The target was a probable molybdenum cofactor guanylyltransferase.

Target sequence: MKISGVVLAGGQSSRYGKPKMFEQYNGVPFYQHSVNALVTSGVSPVYIVTNESIASHFQPLQAEVLLEKEQHKGPLYALSYAFEEINHADWLFVLAADIPFVSKEFVNTLLNQISRSEVDAIIPVSGDRLQPLLALYHKRCYHVAKDLLSKGEKSMKPLLQKVKTKSLSFPEDQKDFININYQIDWENEQR

Starting minibinder: DRSLFRYIENRVDTIARLAKLIAEIIEDGDGDAESVQQIRNLARMIQSQAQRIDDALEEYLKQ

Predicted complex (target, then binder):
Amino acid sequence: MKISGVVLAGGQSSRYGKPKMFEQYNGVPFYQHSVNALVTSGVSPVYIVTNESIASHFQPLQAEVLLEKEQHKGPLYALSYAFEEINHADWLFVLAADIPFVSKEFVNTLLNQISRSEVDAIIPVSGDRLQPLLALYHKRCYHVAKDLLSKGEKSMKPLLQKVKTKSLSFPEDQKDFININYQIDWENEQR
Amino acid sequence: DRSLFRYIENRVDTIARLAKLIAEIIEDGDGDAESVQQIRNLARMIQSQAQRIDDALEEYLKQ
Repeated sequence: MKISGVVLAGGQSSRYGKPKMFEQYNGVPFYQHSVNALVTSGVSPVYIVTNESIASHFQPLQAEVLLEKEQHKGPLYALSYAFEEINHADWLFVLAADIPFVSKEFVNTLLNQISRSEVDAIIPVSGDRLQPLLALYHKRCYHVAKDLLSKGEKSMKPLLQKVKTKSLSFPEDQKDFININYQIDWENEQR
Repeated sequence: DRSLFRYIENRVDTIARLAKLIAEIIEDGDGDAESVQQIRNLARMIQSQAQRIDDALEEYLKQ
């Protein structure tokens, strides 16, 4: 059973004209925090899926950059593209690129669910919110995602409704799910 | 087989696209430190793709 990591790093706008994933927390860009959480949990290889407009800004350690063939097509397209490019993986562990507090403990919690159930996706729920961009997707999702894309879907929820999905509940205030928009928000959370 | 060919084809396509981005930065850039750093980043990505091709071919030839 082969598990690869995918950091989805395409199409995000920034308040300063540069995507926030290139901002740093403790001297490390946000996208690299996602890579590090995967690598330290033993997930390998790790890939960053991005586009041509921002590819030049990445300097990843222990990850490789994959260029989407079309940009700004949404997360469902990015997932489908990742499955095409990483065709030997049975599971993709997907993380967003703007979650600097994500931890190896969170990654391990989700990885442990693979052996406990026969499902196509393992999705955290923080409070009442599904977190499809911090989740595991089995390669069986690929053809369903392609079919949905051919019908004009761009989002992850229709995929989750069509495949066998297991949900894991987390507290609403779990720090792993925090997306940092500004330095001000980050400083308020450091207490 | 066809999976190896497709894998290599995708790596070559990525290299070509990265090289095009470098050429665009050179044409449009002022040669400043940021443009030079962007070119370095793209060049490292090209090197990584080339290494993956070499590794895949080496693995194929070992069987």

All structures and changes in binding described here were computed predictions, and none was measured experimentally.

The first design combined R11K and R17E in the binder's first helix, and the modelled interaction became far weaker. R11 had formed a salt bridge with target E85, while R17 had paired with target E52, lain against L67 and hydrogen-bonded to the E68 backbone. The variant could not be placed reliably. A glutamate facing E52 would plausibly turn attraction into repulsion, though the shorter lysine may have contributed.

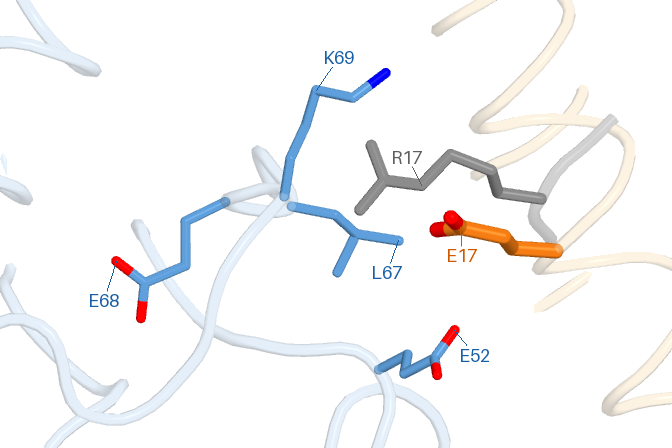
R17E near target E52, L67, E68 and K69, with the old side chain in gray, the new one in orange and target residues in blue. In every panel, a dashed line is a polar contact in that particular model; the discussion ignores those that don't recur across predictions.

Q38R and M45F, both in the second helix, made the modelled interaction stronger. Q38 had only rested against target S56, whereas R38 also hydrogen-bonded to it and reached H57. M45 had contacted target V65, and F45 extended that to F58 and P60. A broad aromatic ring seems well suited to this nonpolar patch, but either replacement could have supplied the gain. Both were carried forward in the new incumbent.

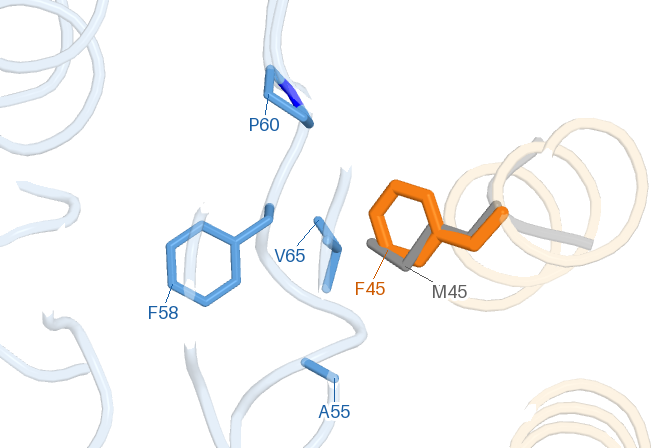
M45F with target A55, F58, P60 and V65.

With R17Y and E34Y, the predicted interaction fell far below the incumbent's. No dependable binding mode emerged. Tyrosine lacks the positive charge with which R17 had engaged target E52, and it is poorly equipped to copy arginine's hydrogen bonds to the L67 and E68 backbone. E34, in the binder's second helix, had only grazed target K18 and H57, making position 17 the likelier cause.

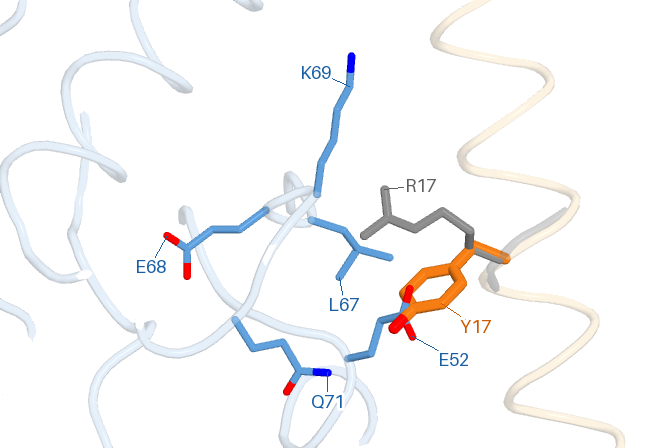
R17Y laid onto the earlier design's pose, near target E52, L67 and E68.

Pairing R11K with L21Q in the first helix weakened the modelled interaction greatly. K11 lost the salt bridge to target E85 and only brushed that residue and E64. Lysine keeps the charge, but it is shorter and lacks arginine's forked hydrogen-bonding group. Q21 stayed against target E52, as the leucine had, and even added a hydrogen bond to its backbone. The lost salt bridge offered one explanation, and the cost of taking a polar amide out of water at position 21 offered another.

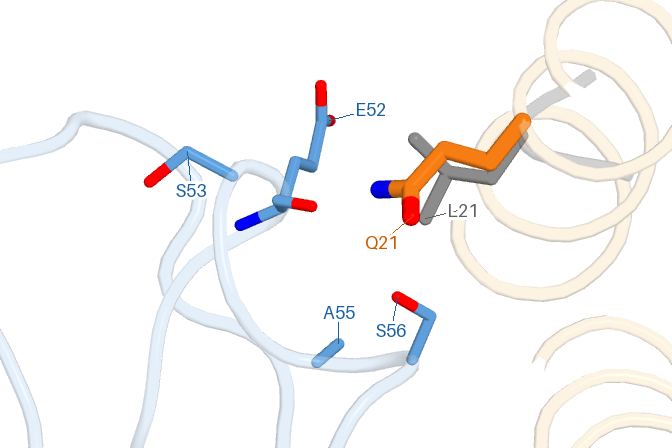
L21Q beside target E52, S53, A55 and S56.

Next came I25M and N41F, which left the modelled interaction much weaker. I25, on the first helix, had made only glancing contact with target S56, but N41, on the second, had hydrogen-bonded to the S56 backbone and leaned on Q59. The variant's placement was uncertain. Phenylalanine cannot supply that hydrogen bond and may have been too bulky so close to the target's main chain.

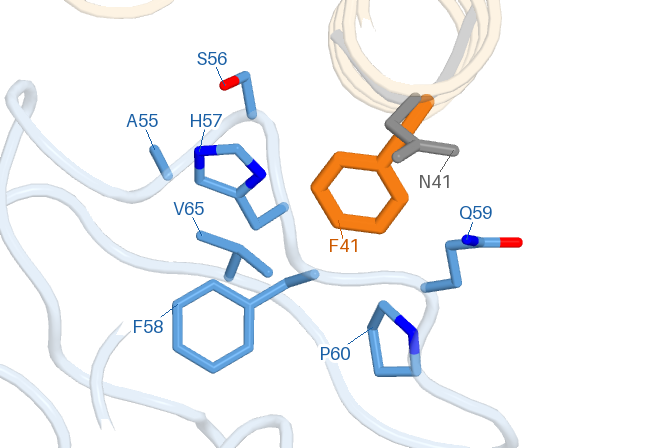
N41F superimposed on the earlier design's pose, with target residues including S56, F58 and Q59.

A design carrying R17D and L42Q also gave a far weaker predicted interaction. It had no trustworthy pose, so only the old contacts offered clues. Aspartate put a short, negative side chain where R17 had reached target E52. Glutamine brought a polar group to the second helix where L42 had nestled against target A55 and S56. Either change could have been enough.

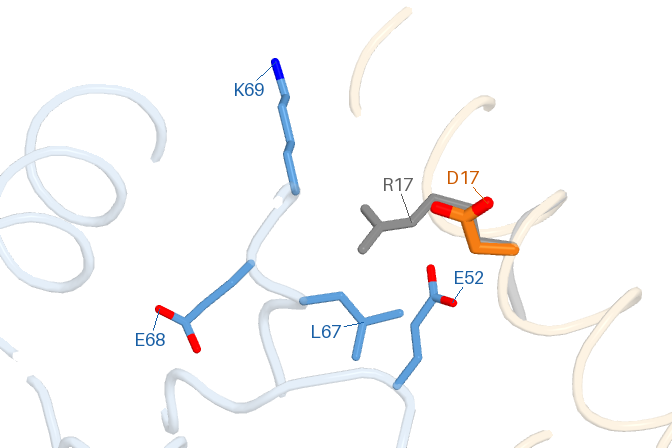
R17D laid onto the earlier design's pose, beside target E52, L67, E68 and K69.

The modelled interaction weakened sharply with R11E and F45I. The binder adopted a different pose, in which E11 had no lasting partner and I45 lay against target I180 instead of F58, P60 and V65. Charge reversal opposite target E85, together with a smaller, branched side chain on the nonpolar patch, probably undermined the original arrangement on both helices.

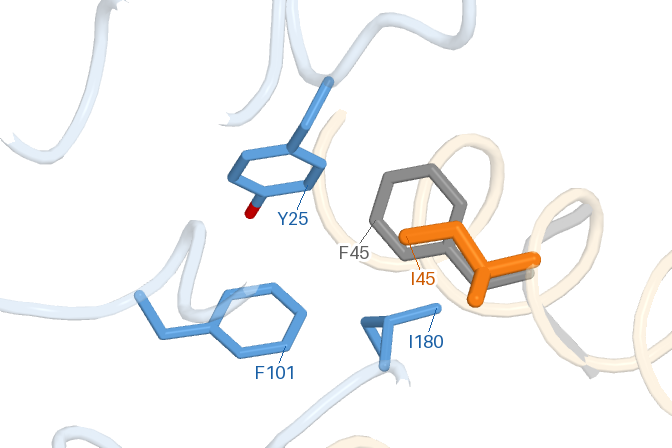
F45I with the old binder laid onto the new pose, near target Y25, F101 and I180.

L21N together with R38T produced a much weaker modelled interaction. L21 had lain against target E52, and R38 had contacted target S56 and H57, with a hydrogen bond to the serine. Asparagine offers less nonpolar surface than leucine, and threonine has far less reach than arginine, so both contacts may have suffered. The predicted complex was too uncertain to show this directly.

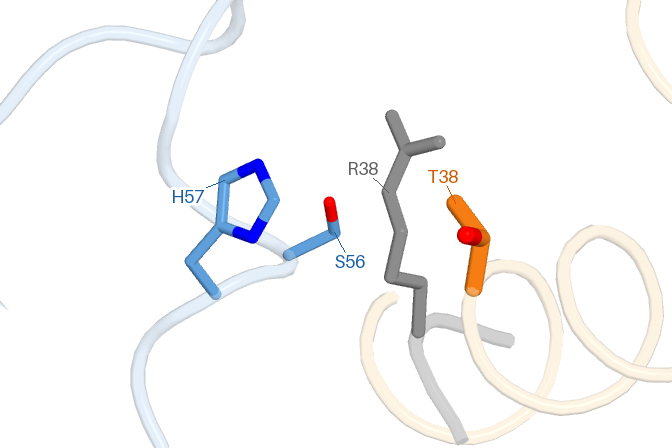
R38T next to target S56 and H57.

I26V and D32S left the modelled interaction essentially unchanged. Neither binder position, one in the first helix and the other in the connecting loop, touched the target consistently before or after. Trimming a methylene group and removing a charge were apparently tolerated there, and the incumbent stayed.

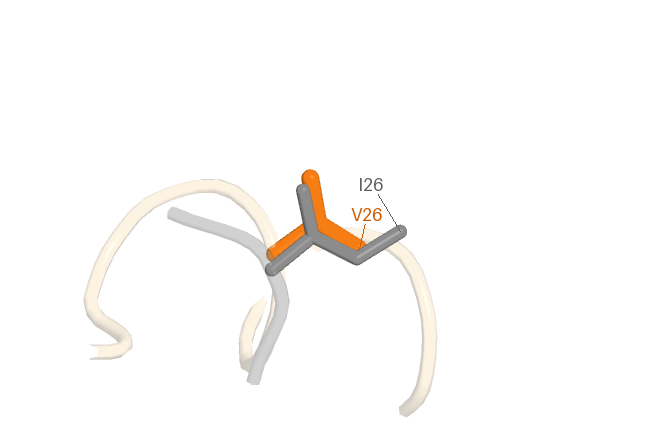
I26V, with no target residue close enough to be drawn.

When R17Y was combined with N41T, the predicted interaction became far weaker. Both original side chains had hydrogen-bonded to the target's backbone, R17 at L67 and E68 and N41 at S56, and R17 had also paired with target E52. No convincing pose remained. Threonine can form hydrogen bonds, but its shorter reach may not have served here. Since R17Y had already been part of a large loss, this design said little about threonine itself.

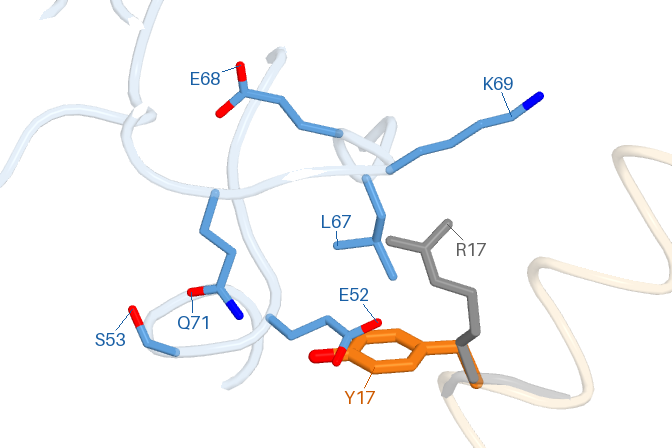
R17Y placed on the earlier design's pose, with target residues including E52, S53, L67 and E68.

T14Q and E34D strengthened the modelled interaction. In the first helix, T14 had scarcely reached target L67. Q14 settled against target L66 and L67 and hydrogen-bonded to both the L67 backbone and Y81, while binder S48 gained a hydrogen bond to target E64. D34 made no persistent contact. The contacts pointed to glutamine, whose longer side chain ends in an amide that can donate and accept hydrogen bonds, although it was never tested alone. This design became the incumbent, retaining Q38R and M45F.

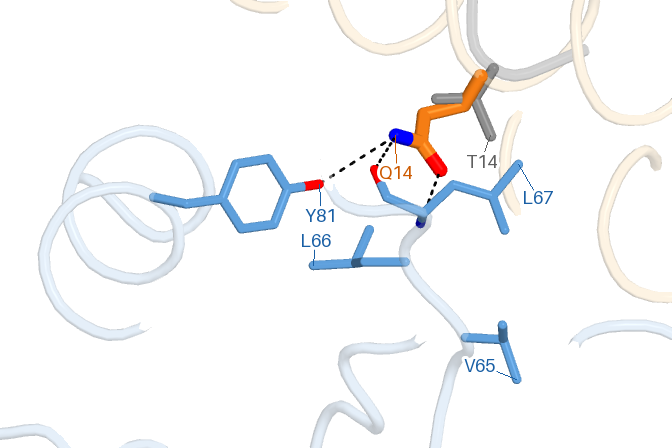
T14Q with target V65, L66, L67 and Y81.

With Q14F and the reversion F45M, the modelled interaction was weaker than the new incumbent's. F14 covered target V65, L66 and L67 but gave up the glutamine's hydrogen bonds, and M45 kept target F58 and V65 but lost P60. Binder L18, Q37 and S48 also lost their contacts with target L67, Q59 and E64, respectively. More nonpolar surface at position 14 apparently did not make up for these losses.

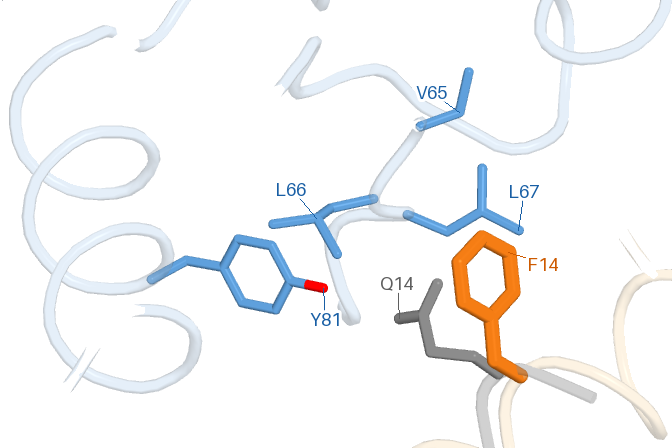
Q14F alongside target V65, L66, L67 and Y81.

S3E in the first helix and V36R in the second made no appreciable difference to the modelled interaction. Neither position engaged the target steadily with either side chain. The hydrogen bond from binder S48 to target E64 disappeared, which suggested that it mattered little. The replacements were not kept.

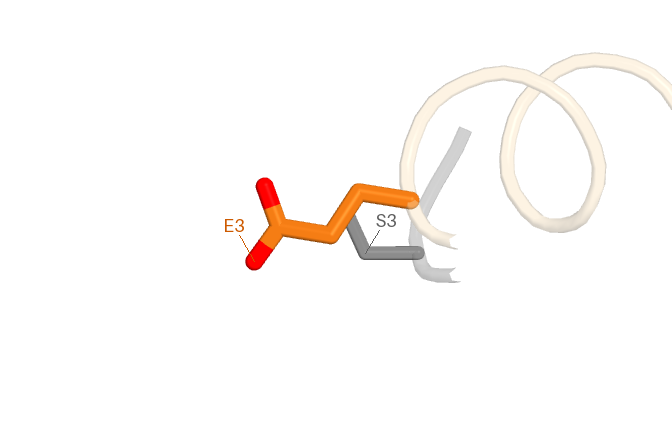
S3E, with no target residue near enough to show.

Combining S3E with D55N likewise left the predicted interaction about level. Binder position 55, in the second helix, had no regular target partner as either acid or amide, and neither residue at position 3 had one. The bond from binder S48 to target E64 again vanished without evident cost, and the incumbent remained.

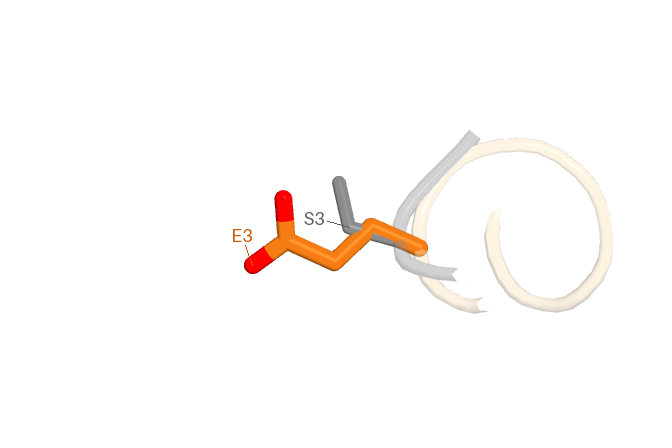
Close-up of S3E, without any target residue in drawing range.

The modelled interaction held steady under S3E and D28K. These first-helix positions formed no sustained target contacts before or after, which probably explained why even a charge reversal was tolerated. Neither replacement was carried forward.

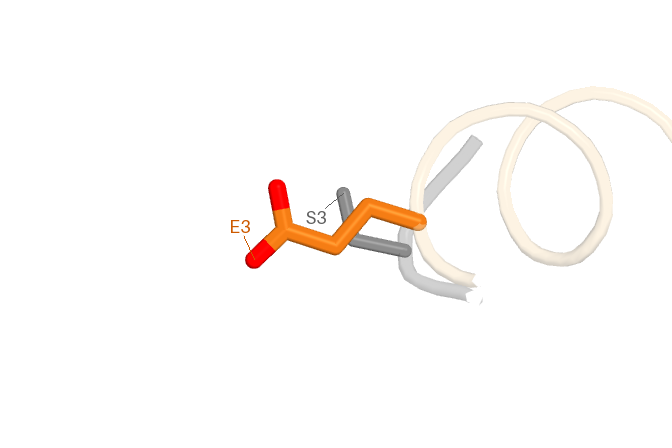
The S3E replacement, with the target too distant to be drawn.

Q14V and L18M, a turn apart on the first helix, made the modelled interaction far weaker. V14 only skimmed target L67, losing the glutamine's packing and its hydrogen bonds to the L67 backbone and Y81. M18 still contacted target L67, as the leucine had, while binder S48 lost its bond to target E64. The short, nonpolar valine was the more obvious suspect, though a cost from methionine could not be excluded.

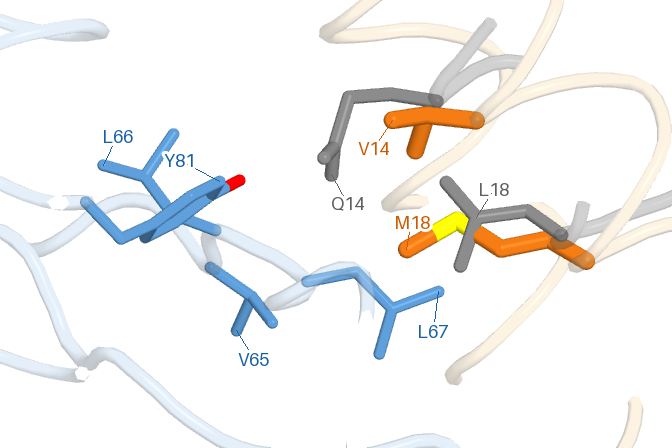
Q14V and L18M near target V65, L66, L67 and Y81.

The best design overall carried T14Q, E34D, Q38R and M45F. Its modelled interaction was far stronger than the starting design's, and its interface was predicted with confidence.

Final sequence: DRSLFRYIENRVDQIARLAKLIAEIIEDGDGDADSVQRIRNLARFIQSQAQRIDDALEEYLKQ

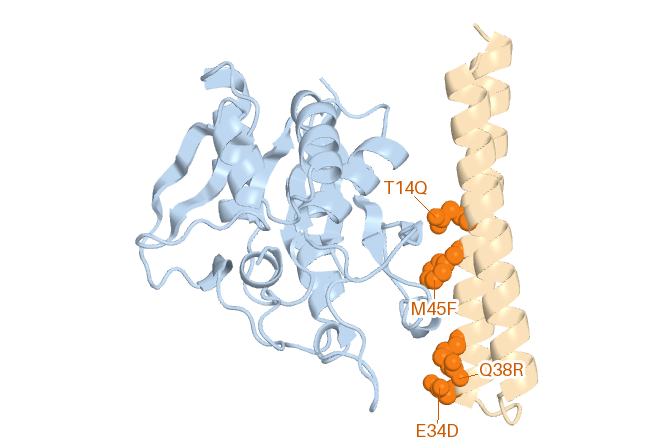
The whole final complex, with the target in pale blue, the binder in pale orange and side chains that differ from the start as orange spheres.

On the binder's first helix, the predictions favored arginines at 11 and 17, facing target E85 and E52. They also favored a long polar side chain at 14, where glutamine joined R17 in bonding to the target's backbone, with L18 and L21 supplying packing. On the second helix, they favored an aromatic ring at 45 for target F58, P60 and V65, a small amide at 41 for the S56 backbone, leucine at 42 for A55 and S56, and arginine's reach at 38 for S56 and H57. Binder R6 and R52 added salt bridges to target E84 and E64, but were never varied.

Because replacements came in pairs, these individual preferences remain inferences. Changes at binder positions 3, 26, 28, 32, 36 and 55 made little predicted difference. The predictions disfavored designs that replaced R11 or R17, even with lysine at 11, made position 14 nonpolar or positions 21 or 42 polar, shortened 38, or gave up the amide at 41 or the ring at 45.